# Minibinder mutations against a molybdopterin synthase sulfur carrier subunit

The target was the molybdopterin synthase sulfur carrier subunit from Alphaproteobacteria.

Target sequence: MARVMFFGRLRDIAQCSERPVPFDGALSLDAFRRLVASGDDDLARALQAESTRVAVNATIAPRSVDLVIHPGDEVAFMPPFSGG

Starting binder sequence: NMIREFIEEQGSPEAAISGLQSALVEDAKGIDDEDEIARITDLFARMIAKILDEVGDTRFSLAEVRAELQRSVDSVKQ

In silico complex, binder last:
């Protein structure tokens, strides 16, 4: 499973600061966002927003990168830092 | 290289680090649980350390980065 953390307003939307997300194999980041939100339309919209940033295993990702998420990864979702 | 692309988006290594530090401090204001604050501080310290490592800046260890972030968080938590 992956360890998912939510920061800032994302914590309020998810109603938690952290949750485990079980899955097998590997997922694209887009598929992982949908899995994490699982039936929560507000969270799905927030995680898919281009302004929402992601860090995988403490490596902050640029906005335009394709990532693959594996079981055991630490994934943090954050709102934008600079207001832009 | 993801870290370099992030640095370019932010404009400089300094801007990238400053942005992460500010985000940590702002988020910590809304957290009362000391263990949760420690976990988020550690995460942000690790992100900043990776930026420093990528640009060849060896002036600060991970422990020193974490200590600086902890002081910033302490200043807003009283």
């Amino acid at each position: 499973m992956a360890r998912v953390m939510f920061f800032g307003r994302l914590r309020d939307i998810a109603q938690c600061s952290e949750r485990p997300v079980p899955f097998d194999g590997a997922l694209s980041l887009d598929a992982f966002r949908r899995l994490v939100a699982s039936g929560d339309d507000d969270l799905a919209r927030a995680l898919q927003a281009e302004s929402t940033r992601v860090a995988v295993n403490a490596t902050i990702a640029p906005r335009s990168v394709d990532l693959v998420i594996h079981p055991g990864d630490e994934v943090a979702f954050m709102p934008p830092f600079s207001g832009g | 290289n993801m870290i370099r692309e992030f640095i370019e988006e932010q404009g400089s290594p300094e801007a990238a680090i400053s942005g992460l530090q500010s985000a940590l401090v702002e988020d910590a204001k809304g957290i009362d649980d000391e263990d949760e604050i420690a976990r988020i501080t550690d995460l942000f310290a690790r992100m900043i350390a990776k930026i420093l490592d990528e640009v060849g800046d060896t002036r600060f260890s991970l422990a020193e980065v974490r200590a600086e972030l902890q002081r910033s968080v302490d200043s807003v938590k009283q």

All structures and binding outcomes here were predicted by computation, and none was measured.

## G19A

The variant with G to A at position 19 was predicted to bind about as well as the parent, the starting design. Either residue, on binder helix 2, only grazed target F81. The mutation was not kept.

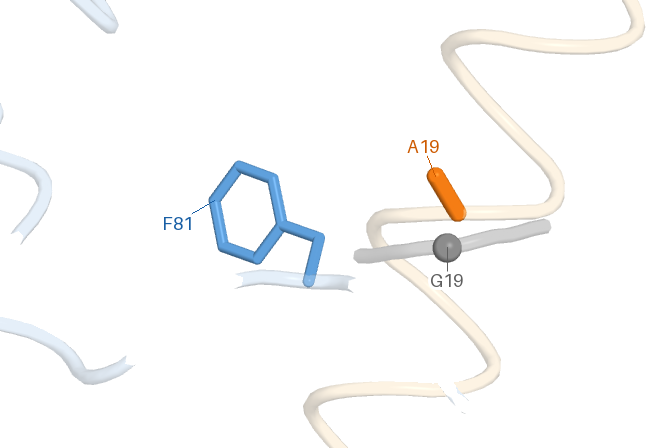
G19A beside target F81, with the old side chain gray, the new one orange and target residues blue. Each close-up shows one of several predicted models, with close polar atoms joined by dashes; some don't hold up in repeat predictions, and the text doesn't count them.

## I3L, F6I, A23W

Carrying I to L at position 3, F to I at 6 and A to W at 23, the binder underperformed the parent in predicted binding. W23 reached target M78 and P79, but on helix 1, position 3 lost target T59 and position 6 lost target R53 and F81. Those losses may have outweighed the added packing.

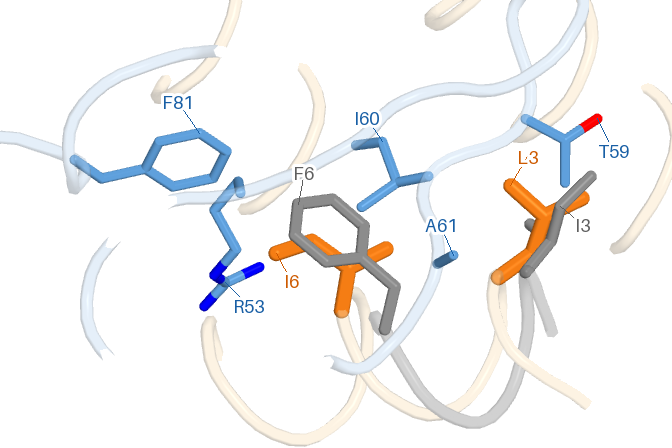
F6I and I3L with target R53, T59, I60, A61 and F81.

## L43W

Changing L to W at position 43 left the modelled complex about as stable. From helix 3, the larger ring also covered target N57, E74 and A76. Binder E36 gained a salt bridge to target R11 while binder R39 lost one to target E18. The parent was retained.

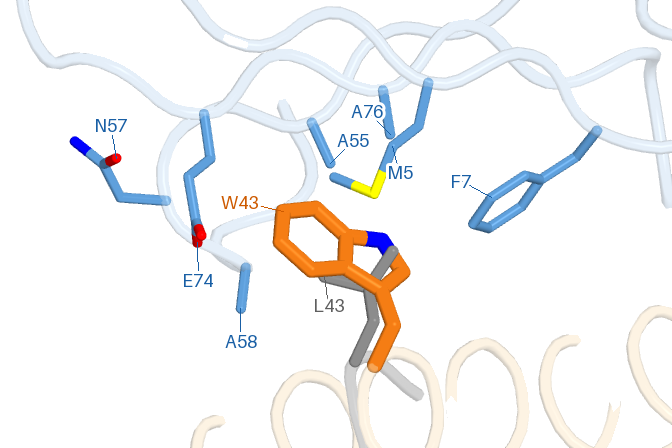
L43W among target M5, F7, N57, A58, E74 and A76.

## G19A, A23L, A38G, T41I

The variant with G to A at position 19, A to L at 23, A to G at 38 and T to I at 41 was a better predicted binder and became the parent. L23 extended from target F81 onto M78 and P79, and A19 leaned on F81. Positions 38 and 41 had no consistent target contact. Leucine filling a hydrophobic patch is a plausible cause, though it was never tested alone.

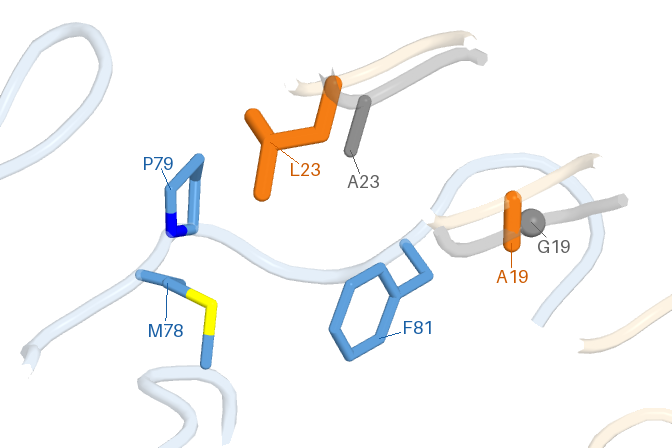
A23L and G19A with target M78, P79 and F81.

## Q10E, L20N, L23A, R46Y

With Q to E at position 10, L to N at 20, L to A at 23 and R to Y at 46, the binder fell far below the parent in predicted binding. It could not be placed reliably on the target. In the parent, the two leucines covered target I60, M78, P79 and F81, and R46 paired with target E74, so both hydrophobic packing and charge pairing were probably sacrificed.

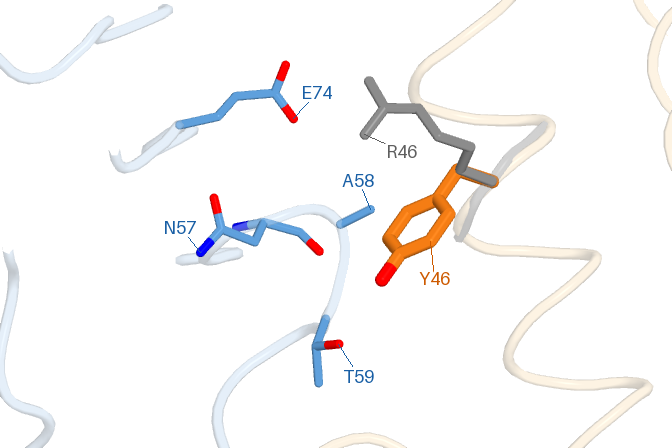
R46Y, laid onto the parent's pose, near target N57, A58, T59 and E74.

## I31D

Mutating I to D at position 31 destabilized the modelled complex. This loop residue exchanged packing against target R11 for a salt bridge with it, and binder L20 and M47 both lost target I60. An exposed ion pair competes with water and may have been worth less than the packing.

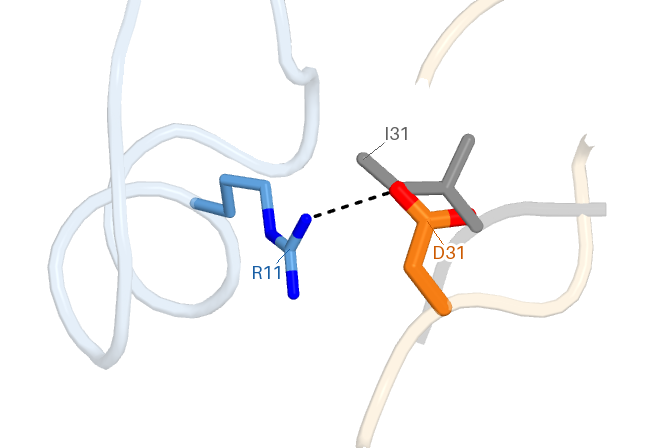
I31D beside target R11.

## I3L, E5V, E36N, I40S

The variant with I to L at position 3, E to V at 5, E to N at 36 and I to S at 40 was about as good a predicted binder as the parent, and was set aside. N36 gave up a hydrogen bond to target S17, and S40 only brushed target F7. New contacts, from binder F6 to target R53 and binder E9 to target P62 and R63, may have compensated.

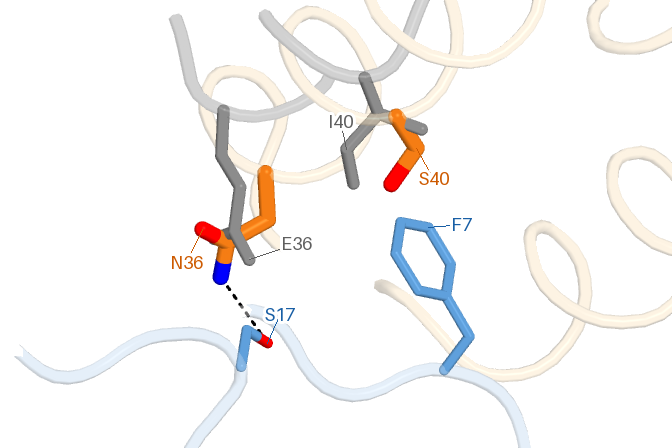
E36N and I40S with target F7 and S17.

## E9I

Carrying E to I at position 9, the binder was predicted to underperform the parent. The helix 1 glutamate had formed a salt bridge with target R53, whereas isoleucine found no lasting partner. As the only mutation, it suggested that this charge pair mattered.

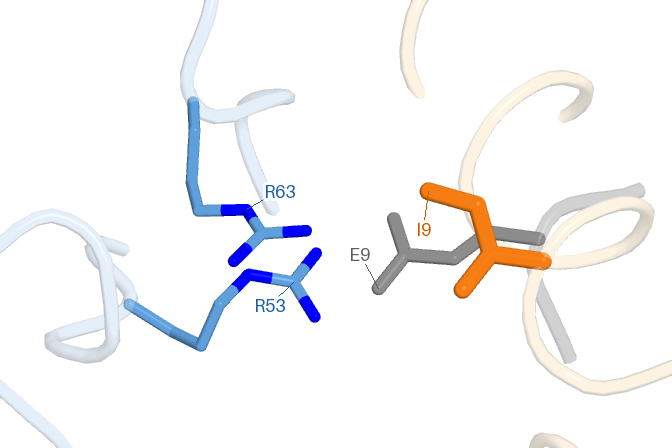
E9I with target R53 and R63.

## F6Q, I31Q, M47Y

Together, F to Q at position 6, I to Q at 31 and M to Y at 47 greatly destabilized the predicted complex. Q6 lost the phenyl ring's packing against target I60 and F81, Q31 left target R11, and Y47 added target T59. The binder shifted, forming new salt bridges but breaking the one from its E9 to target R53. No single mutation could be blamed.

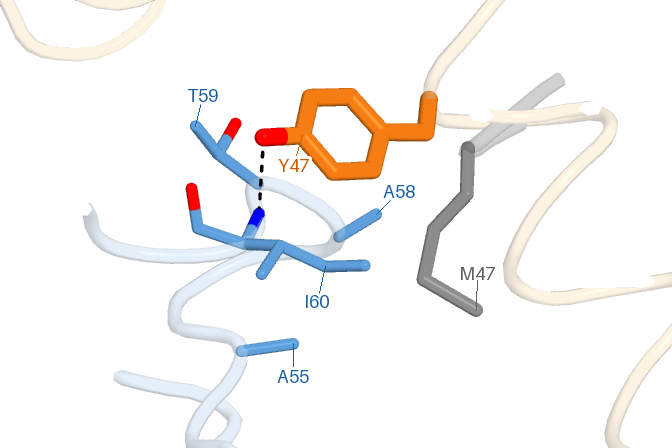
M47Y with target A55, A58, T59 and I60.

## I3D, A19P, E36N, F44Y

The variant with I to D at position 3, A to P at 19, E to N at 36 and F to Y at 44 was a worse predicted binder than the parent. P19 and Y44 still met target F81 and F7, respectively, but hydrogen bonds to target S17 and the N57 backbone disappeared. Proline may also have strained helix 2.

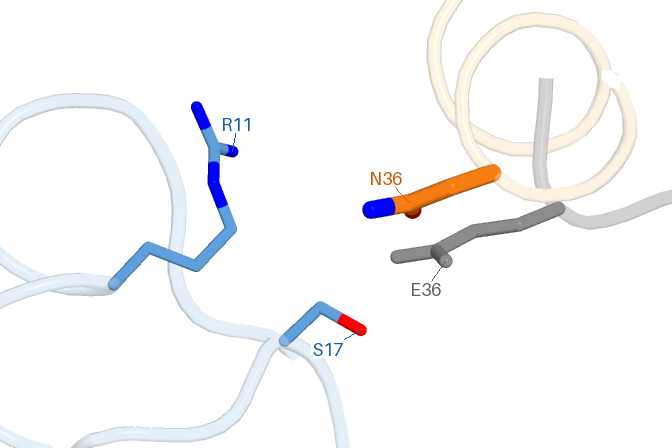
E36N with target R11 and S17.

## F6H, E9L, E36D, F44D

With F to H at position 6, E to L at 9, E to D at 36 and F to D at 44, the binder trailed far behind the parent in predicted binding. Positions 6, 9 and 44 all disengaged, giving up their contacts with target I60, F81, R53 and F7. D36 bonded to target R11 and the G8 backbone, apparently too little to replace two phenyl rings and a salt bridge.

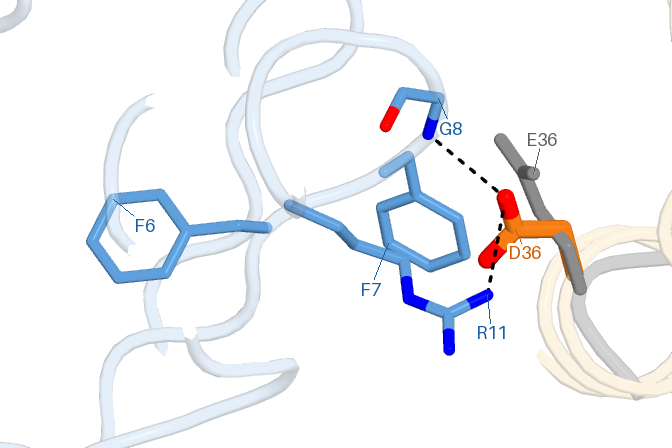
E36D, with the parent laid onto the new pose, near target F6, F7, G8 and R11.

## I3L, I40V, K50Y

Changing I to L at position 3, I to V at 40 and K to Y at 50 left predicted stability essentially unchanged, so the parent stayed. Y50 lay against target A58 and T59 without lysine's hydrogen bonds, V40 held target F7, and L3 reached target I60. Gains and losses seemed to cancel.

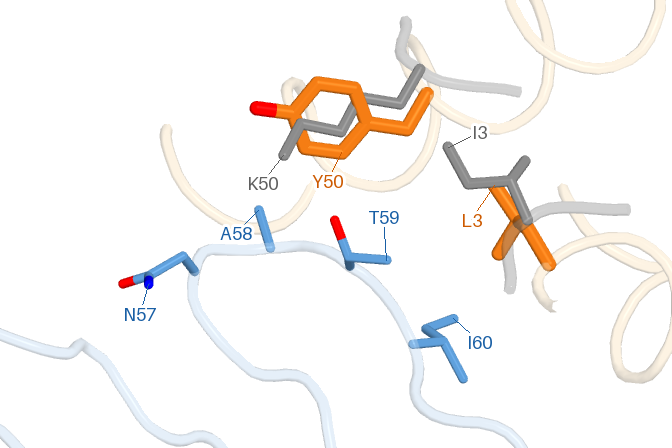
K50Y and I3L with target N57, A58, T59 and I60.

## I40M

The variant with I to M at position 40 was predicted to bind better than the parent and replaced it. Both side chains rested on target F7 from helix 3, so the contacts did not explain the gain. Flexible, unbranched methionine may have fitted the ring more comfortably.

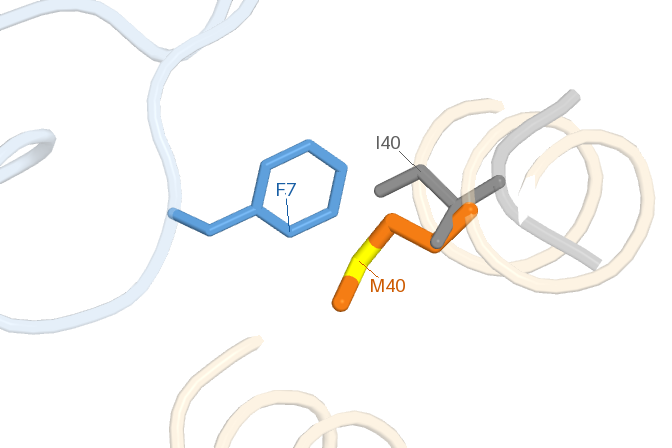
I40M beside target F7.

## D27T, I31V, D35G

Carrying D to T at position 27, I to V at 31 and D to G at 35, the binder outperformed the parent in predicted binding, and all three were kept. T27, on helix 2, lost the salt bridge to target R11 but still touched target F7 and hydrogen-bonded to the G8 backbone. V31 stayed against R11, which gained a hydrogen bond to the binder's G30 backbone, while G35 lay off the interface. Binder L23 also reached F7, so a closer local fit may have outweighed the lost charge.

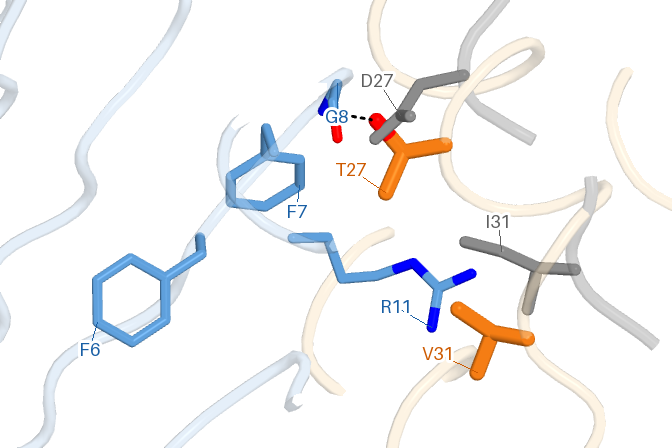
D27T and I31V with target F6, F7, G8 and R11.

## M2P, I3P, V76A

Mutating M to P at position 2, I to P at 3 and V to A at 76 stabilized the modelled complex, giving a new parent. P2 kept target T59 and P62 but lost A61, and binder P3 and A76 had no persistent target contact. The contacts offered no clear explanation, although proline is generally well tolerated at the start of a helix.

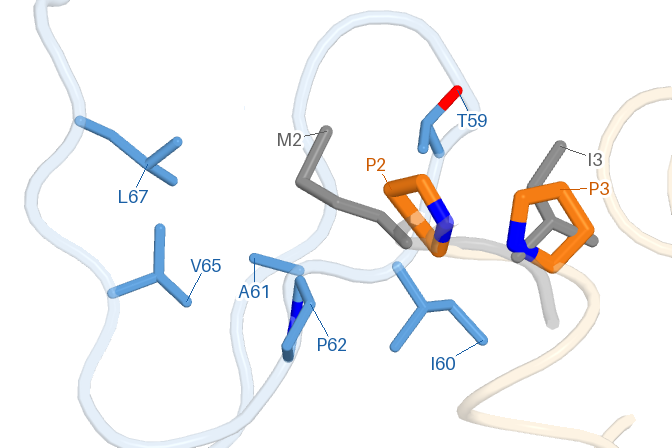
M2P and I3P with target T59, A61, P62 and their neighbors.

## V31T, M40I, S61T

The variant with V to T at position 31, M to I at 40 and S to T at 61 was a worse predicted binder than the parent. T31 hydrogen-bonded to target R11 instead of packing against it, and I40 missed target M5, which M40 reached in this parent. T61 was off the interface. Binder T27 and G30 also lost their hydrogen bonds to the target, suggesting a poorer fit around the loop.

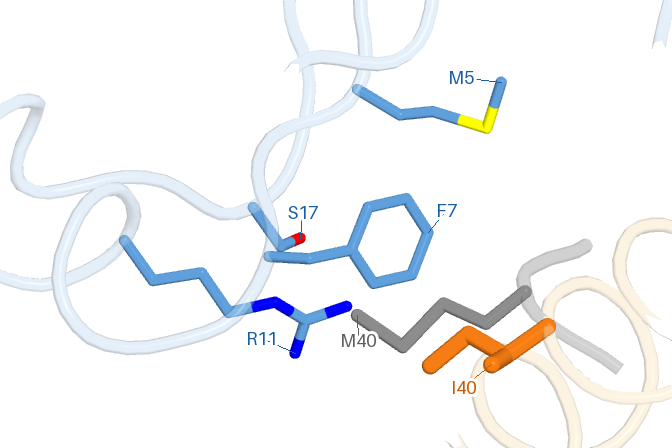
M40I with target M5, F7, R11 and S17.

## E5L, T27V, L43F

With E to L at position 5, T to V at 27 and L to F at 43, the binder was predicted to underperform the parent. L5 stayed on target P62, and F43 spread onto target A55, E74 and A76. Valine resembles threonine in shape but lacks its hydroxyl, and the hydrogen bond to target G8 vanished, as did that from binder G30 to target R11. The extra packing apparently did not cover these losses.

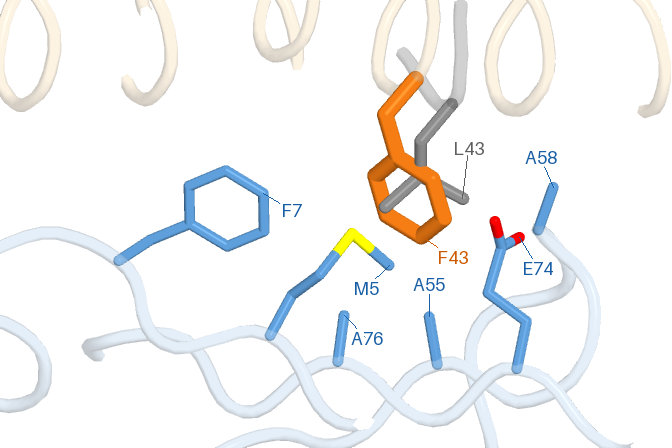
L43F with target M5, F7, A55, A58, E74 and A76.

## F6W, E9T, L23I, T27D

Combining F to W at position 6, E to T at 9, L to I at 23 and T to D at 27 strongly destabilized the predicted complex. W6 came away from target I60 and F81, T9 lost salt bridges to target R53 and R63, and I23 missed target M78. D27 paired with target R11 again, but the weakened grip of helix 1 probably counted for more.

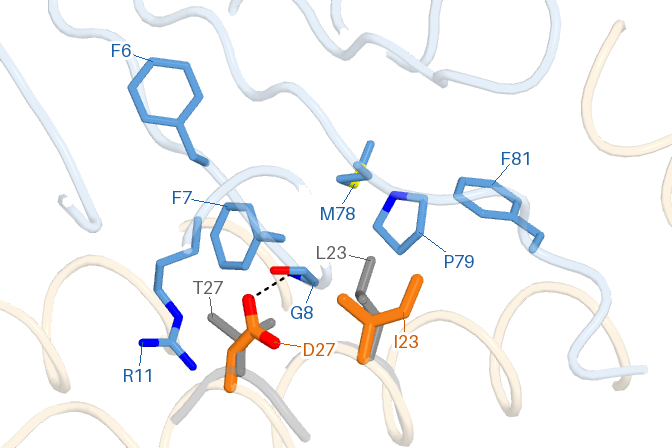
L23I and T27D with target F7, G8, R11, M78, P79 and F81.

## P3I, T27D, M40I

The variant with P to I at position 3, T to D at 27 and M to I at 40 was a far worse predicted binder than the parent. These reversions gave I3 a contact with target T59 and D27 its salt bridge to target R11. However, binder G30 and V31 lost R11, L23 lost target F7, and position 40 lost target M5. The ion pair again seemed a poor exchange for close packing.

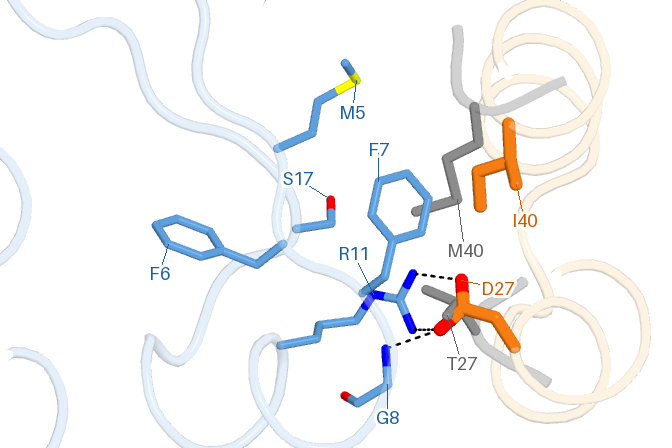
T27D and M40I with target M5, F7, G8 and R11.

## The final design and what the target wants

The best design came from the M2P, I3P, V76A variant and also carried G19A, A23L, D27T, I31V, D35G, A38G, I40M and T41I. It was predicted to bind far better than the start, with a confidently modelled interface.

Final sequence: NPPREFIEEQGSPEAAISALQSLLVETAKGVDDEGEIGRMIDLFARMIAKILDEVGDTRFSLAEVRAELQRSVDSAKQ

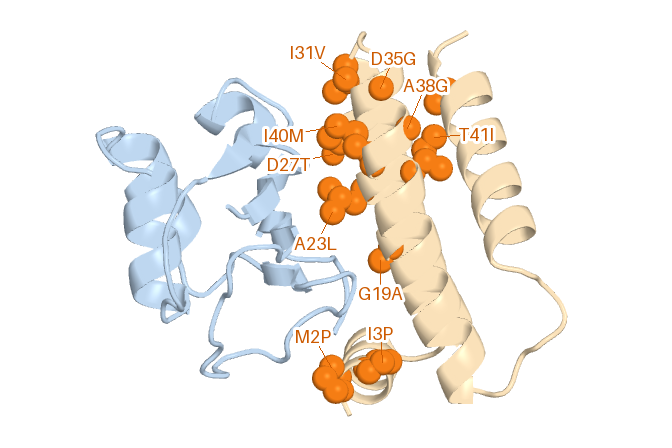
The final complex, with the target pale blue, the binder pale orange and side chains that differ from the start as orange spheres.

The predictions favored a hydrophobic center, with binder F6, L20 and L23 over target I60, M78, P79 and F81, and binder M40, L43, F44 and M47 over target M5, F7, A58 and I60. Methionine at 40 was the only improvement isolated by a single mutation. Larger aromatics at 43 added contacts without evident benefit.

At the rim, they favored glutamate at 9 facing target R53 and R63. The best design also had threonine at 27 bonding to the target G8 backbone, and a small nonpolar residue at 31 against target R11. It retained binder R46 opposite target E74 and binder K50 bonding to target N57 and T59, although a variant with tyrosine at 50 was tolerated.

The predictions argued against removing the charge at 9 or putting polar residues at 31. Variants that replaced F6 or F44, stripped the helix 2 leucines or restored aspartate at 27 also fared worse, though always alongside other mutations.